# Mutating a minibinder against a cupin, step by step

The cupin target, possibly one domain of the full protein: MAHAEHKNLSSPDETRTFGHGKAELIQIGGGTIGRLTLEPGWRWSQDVKPLAGTAWCEAPHFQYQVSGRLHVVMEDGIEFDLGPGDVSVLPSGHDAWVIGDDPVVLVDWFGASNYAKA

The starting minibinder, 79 residues long: GEEEEEEAMMNMMFNMLARIFRRFMRRRRRRRRRASGEELEELEALMAEFIRYGQQFALALQRRDFREAARALRRMERL

A model of the two together, with the target as the first chain:
């Protein structure tokens, strides 16, 4: 039987830090959900790639963007911006970076557990 | 190995979700251009359903429950 669960991302089970950002993680529903706070100057290929060891982010993502603007580049060359309120589905094979002077805050239902993972 | 096969399955299923999402968003954008208040409420209800099944999909996939993940994809595809 499935049981009701609730947790708060402001009281995370784990916090991971990386250059220009952090991921606050909770274990819920048999998986990991995260809130990423990405500061101006953040870029996956600069700040996370050294930890991940891959040319592109290989984790797929299903995300909701709370604030800020994020530029995304897919391995196949497709690019787009994400802003507040956007829902995104990112297949494996992408890079991304914060645009402008406001931090990006997003909630990630898949892939957040791979941030700052050794 | 089994781990490599499961990772490939996860990537394949996310590609399916990406295609379903793109189709859903194209249809939504087309309908919103002409929508009135009642039609806008219907479109927002469809978006809420899509997000609900997307969340179920993401957690099922993390659990390696590919049957549940596939069921969620089928629900989203019908929206």
């Amino acid at each position: 039987m499935a049981h009701a669960e609730h947790k708060n991302l402001s009281s995370p089970d784990e916090t991971r830090t990386f250059g220009h950002g952090k991921a606050e993680l909770i274990q819920i529903g048999g998986g990991t959900i995260g809130r990423l706070t990405l500061e101006p100057g953040w870029r996956w290929s600069q700040d996370v790639k050294p930890l991940a060891g891959t040319a592109w982010c290989e984790a797929p993502h299903f995300q909701y963007q709370v604030s800020g603007r994020l530029h995304v580049v897919m391995e196949d060359g497709i690019e787009f911006d994400l802003g507040p309120g956007d829902v995104s589905v990112l297949p494996s094979g992408h890079d991304a970076w914060v645009i402008g002077d406001d931090p990006v805050v997003l909630v990630d239902w898949f892939g957040a557990s791979n941030y700052a993972k050794a | 190995g089994e781990e490599e096969e499961e990772e490939a399955m996860m990537n394949m299923m996310f590609n399916m979700l990406a295609r379903i999402f793109r189709r859903f968003m194209r249809r939504r954008r087309r309908r919103r251009r002409r929508a009135s208040g009642e039609e806008l409420e219907e479109l927002e209800a469809l978006m809420a359903e899509f997000i609900r099944y997307g969340q179920q999909f993401a957690l099922a996939l993390q659990r390696r429950d590919f049957r549940e993940a596939a069921r969620a994809l089928r629900r989203m595809e019908r929206l």

The site was a largely hydrophobic surface of strands bordered by loops. Binder helix 1 lay against target strand residues V87, S88, V89 and F110, along with P60 and H61. Helix 2 ran from target V87 across W109 and F110 to G31, T32, I33 and the adjoining loop at G29 and G30.

All structures and outcomes here came from computational prediction and assessment of the interface, and none was measured. Each step was made on, and compared with, the best design so far, called the parent sequence.

## Step 1: A58H+R63H

In binder helix 2, A58 sat against target W109 and F110, while R63 touched target G30 and hydrogen-bonded to the backbone of G29. The pair caused a large predicted loss, and the binder could no longer be placed reliably. Crowding at 58 or a missing hydrogen bond at 63 could have been responsible.

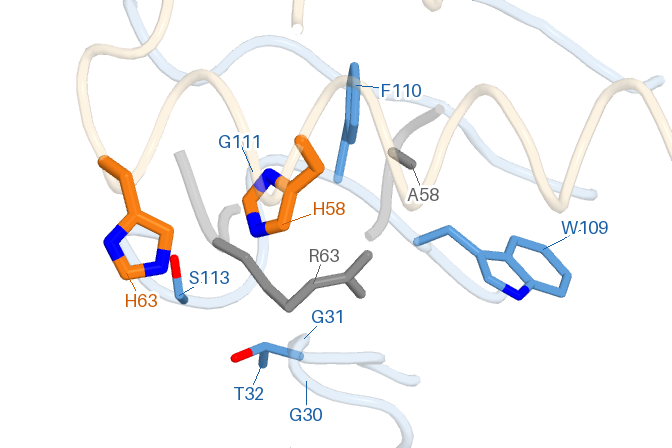
A58H+R63H near target G30, W109 and F110, with old side chains gray, new ones orange and target residues blue. The close-ups each come from a single predicted structure, whose polar contacts are dashed; the text counts only contacts that most of the models share.

## Step 2: N11H+G54F

Binder N11 in helix 1 grazed target P60, and G54 in helix 2 just reached target F62. A large predicted loss followed, with no dependable model of the complex. Phenylalanine may have been too bulky for a glycine's place, although neither mutation was tested alone.

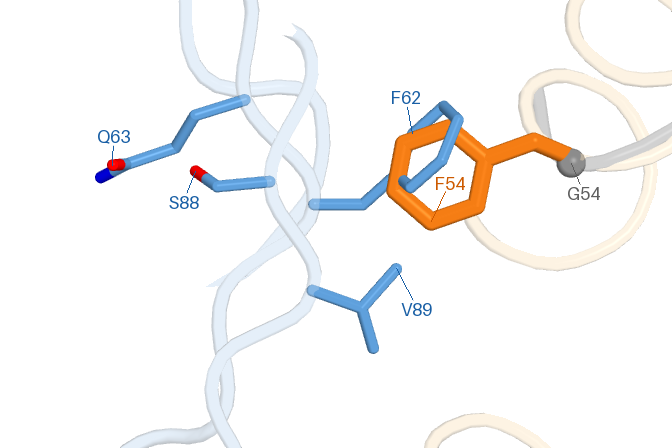
G54F laid onto the parent's pose, near target F62, S88 and V89.

## Step 3: L17Y

Binder L17, in helix 1, rested on target V89. Tyrosine brought a large predicted loss and left the binding geometry uncertain. Its hydroxyl may have been costly to bury on a hydrophobic surface without a hydrogen-bond partner.

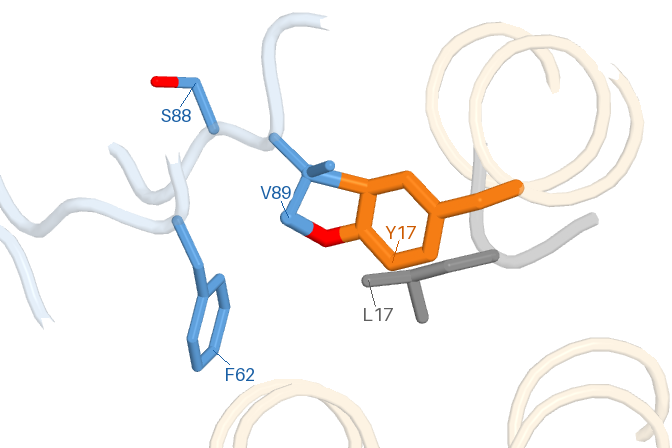
L17Y beside target F62, S88 and V89.

## Step 4: L17I

The same leucine over target V89 was changed to its isomer. This too was a large predicted loss, without a trustworthy pose. Hydrophobicity alone seemed insufficient: isoleucine branches nearer the backbone, which alters its reach and suits a helix less well.

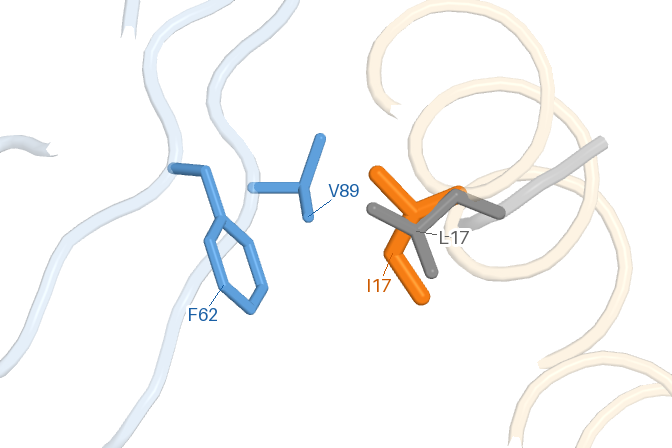
L17I beside target F62 and V89.

## Step 5: R63P

Proline replaced binder R63, which engaged the target loop at G29 and G30. The predicted loss was large, and no clear bound arrangement emerged. Proline cannot donate a hydrogen bond, and it may also have distorted helix 2.

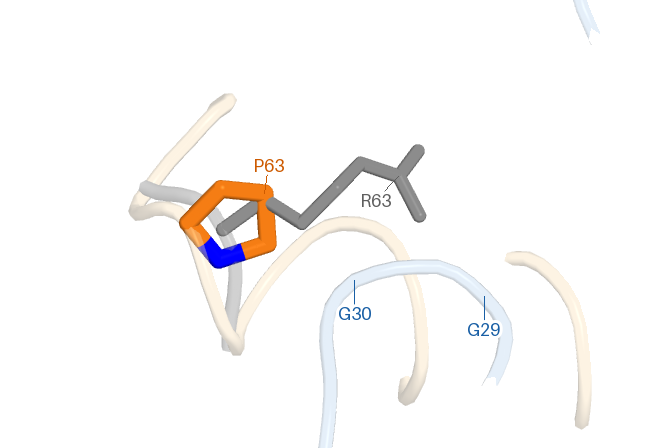
R63P laid onto the parent's pose, near target G29 and G30.

## Step 6: R63E

Binder R63, hydrogen-bonded to the backbone of target G29, next became glutamate. Reversing the charge gave a large predicted loss and an unreliable pose. Glutamate, like proline, offers no donor to a backbone carbonyl, so both results suggested that arginine's hold on the loop mattered.

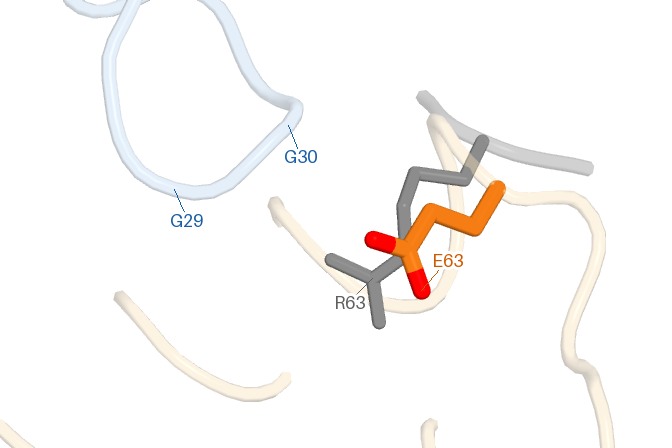
R63E near target G29 and G30.

## Step 7: F14L

Binder F14, in helix 1, nestled among target P60, H61, V89 and F110. With leucine came a large predicted loss, and the binder's position became uncertain. The smaller side chain probably could not span these separate stretches of the target as the ring had.

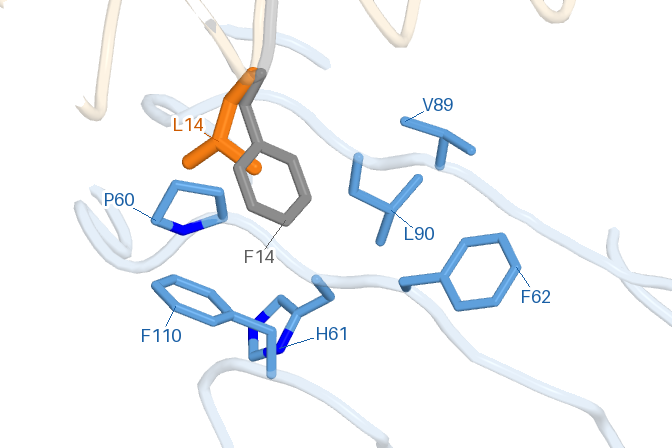
F14L laid onto the parent's pose, among target P60, H61, V89 and F110.

## Step 8: A18S

Binder A18, in helix 1, only brushed target V89 and P91. Serine left the prediction essentially unchanged. It made the same faint contacts, presumably because a hydroxyl added little reach. The starting design remained the parent sequence.

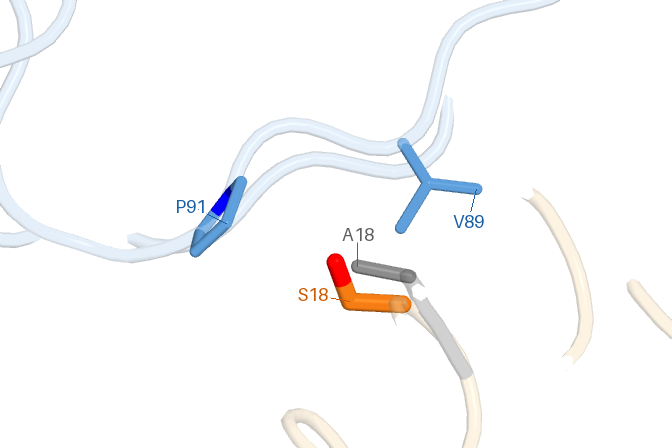
A18S near target V89 and P91.

## Step 9: L17F+A18H

Two binder neighbors changed together: L17, which lay on target V89, and A18, which skimmed V89 and P91. The result was a large predicted gain, and this variant became the parent sequence.

F17 kept the V89 contact and also reached target F62, while H18 settled against V89 and P91. The flat rings probably covered the hydrophobic surface more fully, with phenylalanine supplying aromatic bulk without tyrosine's hydroxyl. Neither mutation was made alone, so the credit belonged to the pair.

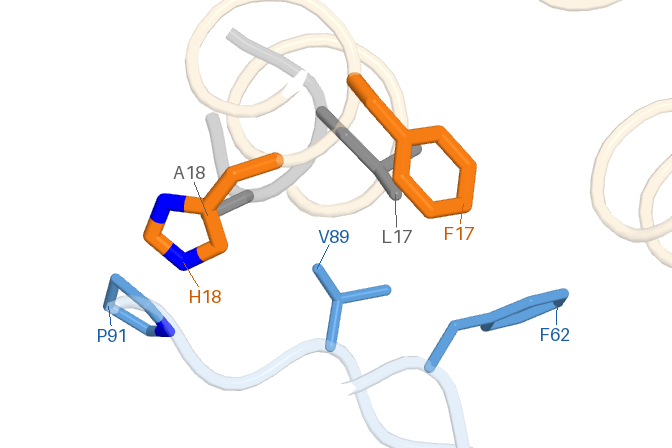
L17F+A18H beside target F62, V89 and P91.

## Step 10: F14L+F21L

In binder helix 1, F14 bridged target P60, H61, V89 and F110, and F21 lay along V87, S88 and V89. Changing both to leucine produced a large predicted loss, with no convincing pose. F14L had already been damaging by itself, so the contribution of F21L stayed unknown.

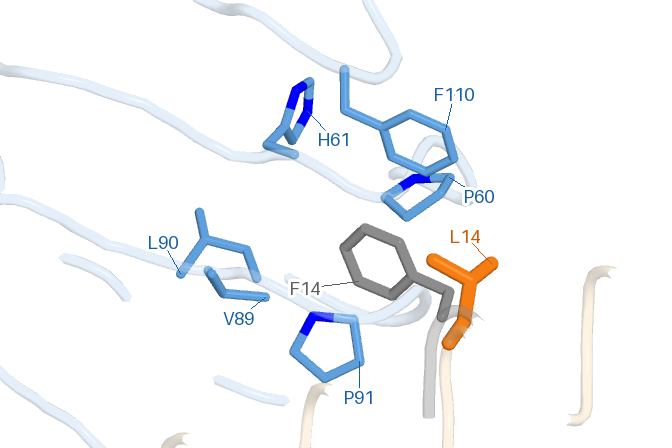
F14L among target P60, H61, V89 and F110.

## Step 11: F14Y

This mutation added a hydroxyl to the binder ring lying among target P60, H61, V89 and F110. It led to a predicted loss. Y14 still contacted P60, V89 and F110, but traded its packing against H61 for a hydrogen bond to that residue's backbone. The bond may not have repaid the cost of stripping water from the hydroxyl and fitting it in.

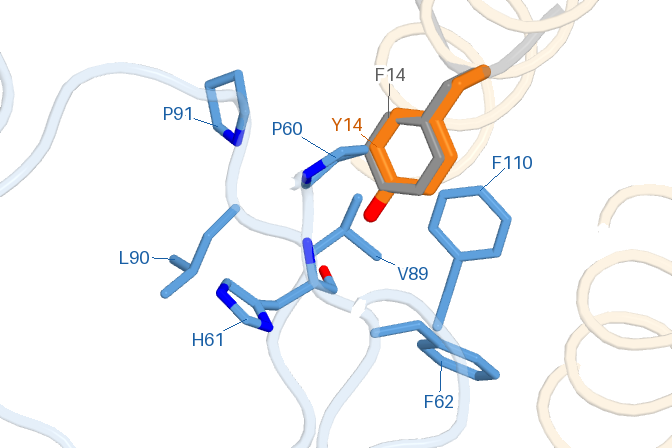
F14Y among target P60, H61, V89 and F110.

## Step 12: N11D

Binder N11 had no consistent target contact in this parent sequence. Aspartate was predicted to be about neutral and was not kept. It found no lasting partner either, which probably explained why the charge was tolerated.

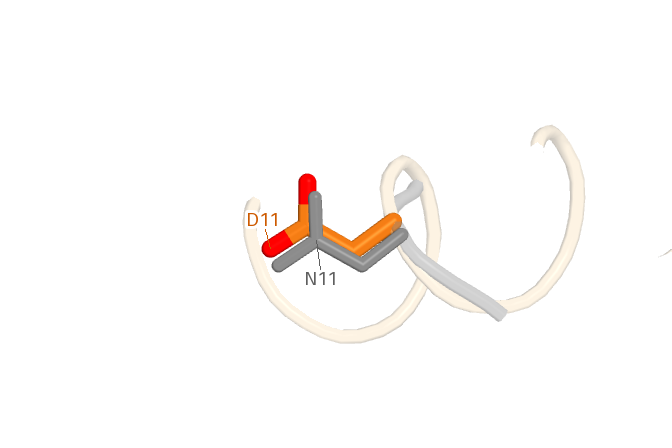
N11D, with no target residue close enough to draw.

## Step 13: F14L+Q62H

Binder F14, set among target P60, H61, V89 and F110, was mutated along with Q62 in helix 2. That glutamine touched target G31, T32 and F110 and hydrogen-bonded to the backbones of T32 and W109. The combination suffered a large predicted loss and could not be positioned with confidence. F14L might have accounted for this, leaving the histidine's effect unresolved.

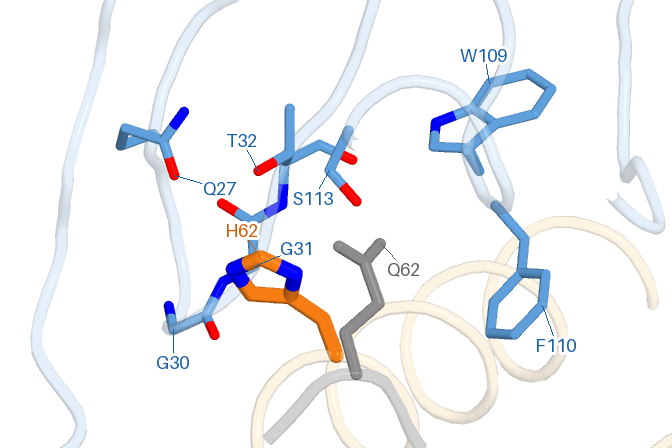
Q62H laid onto the parent's pose, near target G31, T32, W109 and F110.

## Step 14: L61V

Binder L61, in helix 2, leaned on target F110. Shortening it to valine resulted in a predicted loss. V61 still met F110, but neighboring binder Q62 no longer packed against target T32. The shorter, beta-branched side chain may have subtly changed how this part of the helix sat.

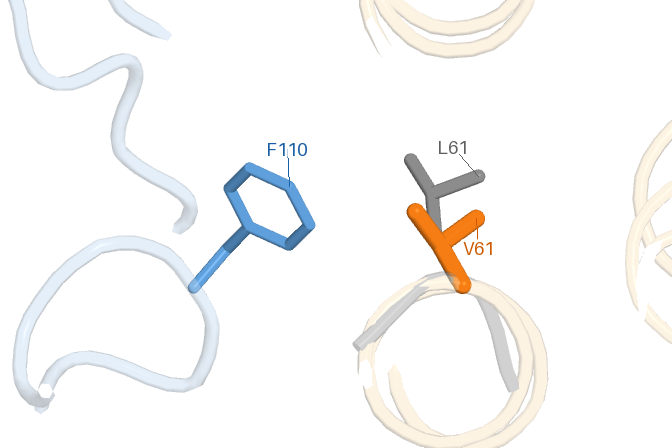
L61V beside target F110.

## Step 15: Q62R

Binder Q62, with its hydrogen bonds to the backbones of target T32 and W109, was now changed alone. Arginine caused a large predicted loss, and the pose became doubtful. Glutamine's amide can both donate and accept hydrogen bonds, a role that a longer, charged, donor-only side chain was unlikely to fill.

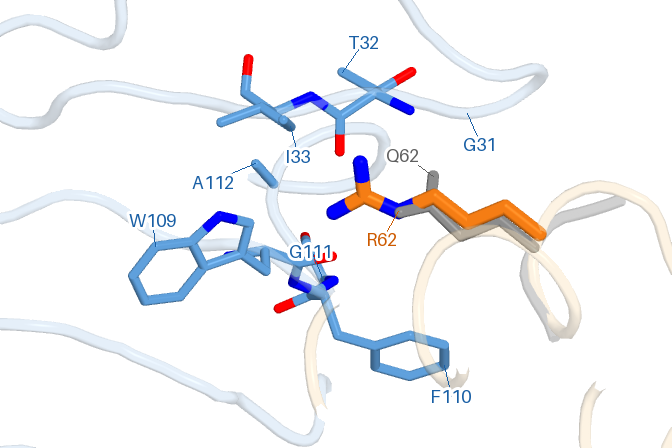
Q62R laid onto the parent's pose, near target G31, T32, W109 and F110.

## Step 16: A72G

Binder A72 lay in helix 3 and made no persistent contact with the target. Glycine yielded a predicted gain and joined the parent sequence. G72 had no regular target partner either, so the contacts did not explain the result. Glycine usually destabilizes helices, making this a poor basis for a general rule.

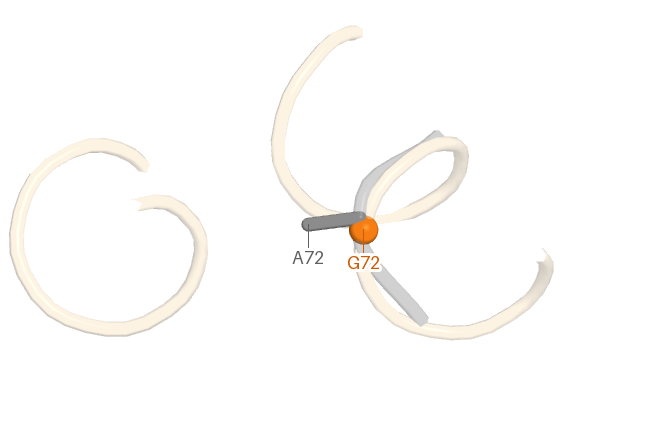
A72G, with no target residue close enough to draw.

## Step 17: M10I

Binder M10, in helix 1, lay against target F110. Isoleucine made little predicted difference, and methionine stayed. I10 only grazed F110, suggesting that close packing from this position was dispensable, perhaps because binder F14, A58, L61 and Q62 also surrounded that ring.

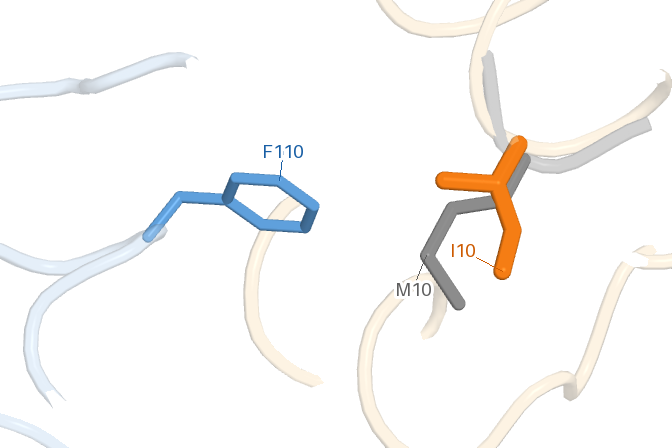
M10I beside target F110.

## Step 18: Q55A

Binder Q55, in helix 2, rested against target W109. Trimming it to alanine gave a predicted gain, and the mutation was carried forward. A55 maintained the W109 contact. A methyl group may have suited the tryptophan's nonpolar face better than a flexible, polar side chain, and alanine also favors helices.

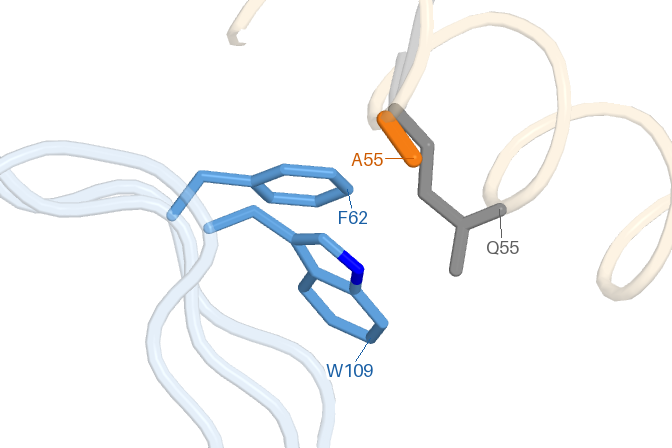
Q55A near target F62 and W109.

## Step 19: R28Q

Binder R28, in helix 1, had no sustained contact with the target. Glutamine brought a predicted loss, so arginine was retained. Q28 formed no lasting contact either, and the interface offered no explanation.

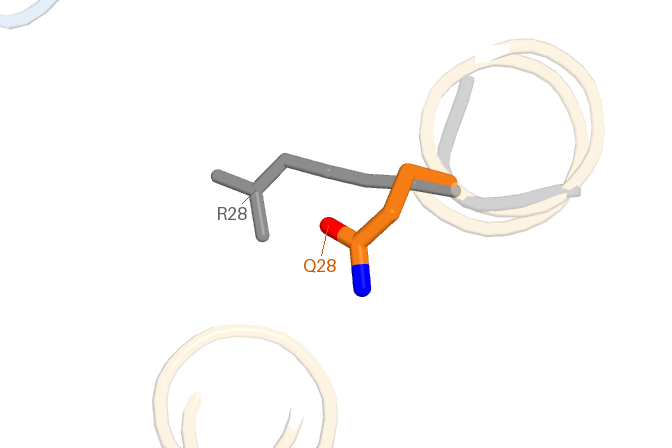
R28Q, with no target residue close enough to draw.

## The final design: L17F+A18H+Q55A+A72G

The best design came from step 18. It showed a large predicted gain over the start, and its interface was modelled with confidence.

Its sequence: GEEEEEEAMMNMMFNMFHRIFRRFMRRRRRRRRRASGEELEELEALMAEFIRYGAQFALALQRRDFREAARGLRRMERL

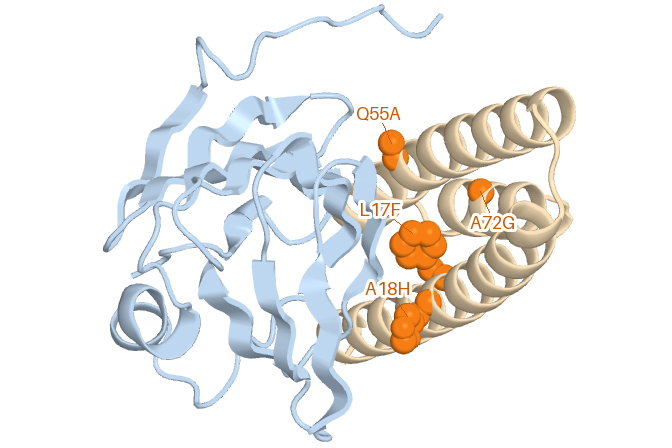
The whole final complex, with the target pale blue, the binder pale orange and the side chains that differ from the start as orange spheres.

## What this target wanted from a binder

Along binder helix 1, the predictions favored rings around target V89. Position 14 did best with phenylalanine, reaching from target P60 and H61 to V89 and F110. Binder F17 and H18, as a pair, extended the packing to target F62 and P91. Binder F21 covered target V87 to V89, although its importance was never isolated.

Along helix 2, they favored nonpolar packing on target W109 and F110, with alanine preferred to glutamine at 55 and leucine to valine at 61. Binder A58 shared that surface, but was changed only in a pair. Binder I51, on target V87 and W109, and L59, on G31 and I33, went untested. The hydrogen bonds ran to the target's backbone, from a glutamine at 62 and an arginine at 63.

The choices to avoid, according to the predictions, were leucine or tyrosine at binder position 14, isoleucine or tyrosine at 17, valine at 61, arginine at 62, and proline or glutamate at 63. Bulky residues at 54 and 58 were suspect only from paired mutations. Away from the interface, G72 and R28 were preferred for reasons the contacts did not reveal.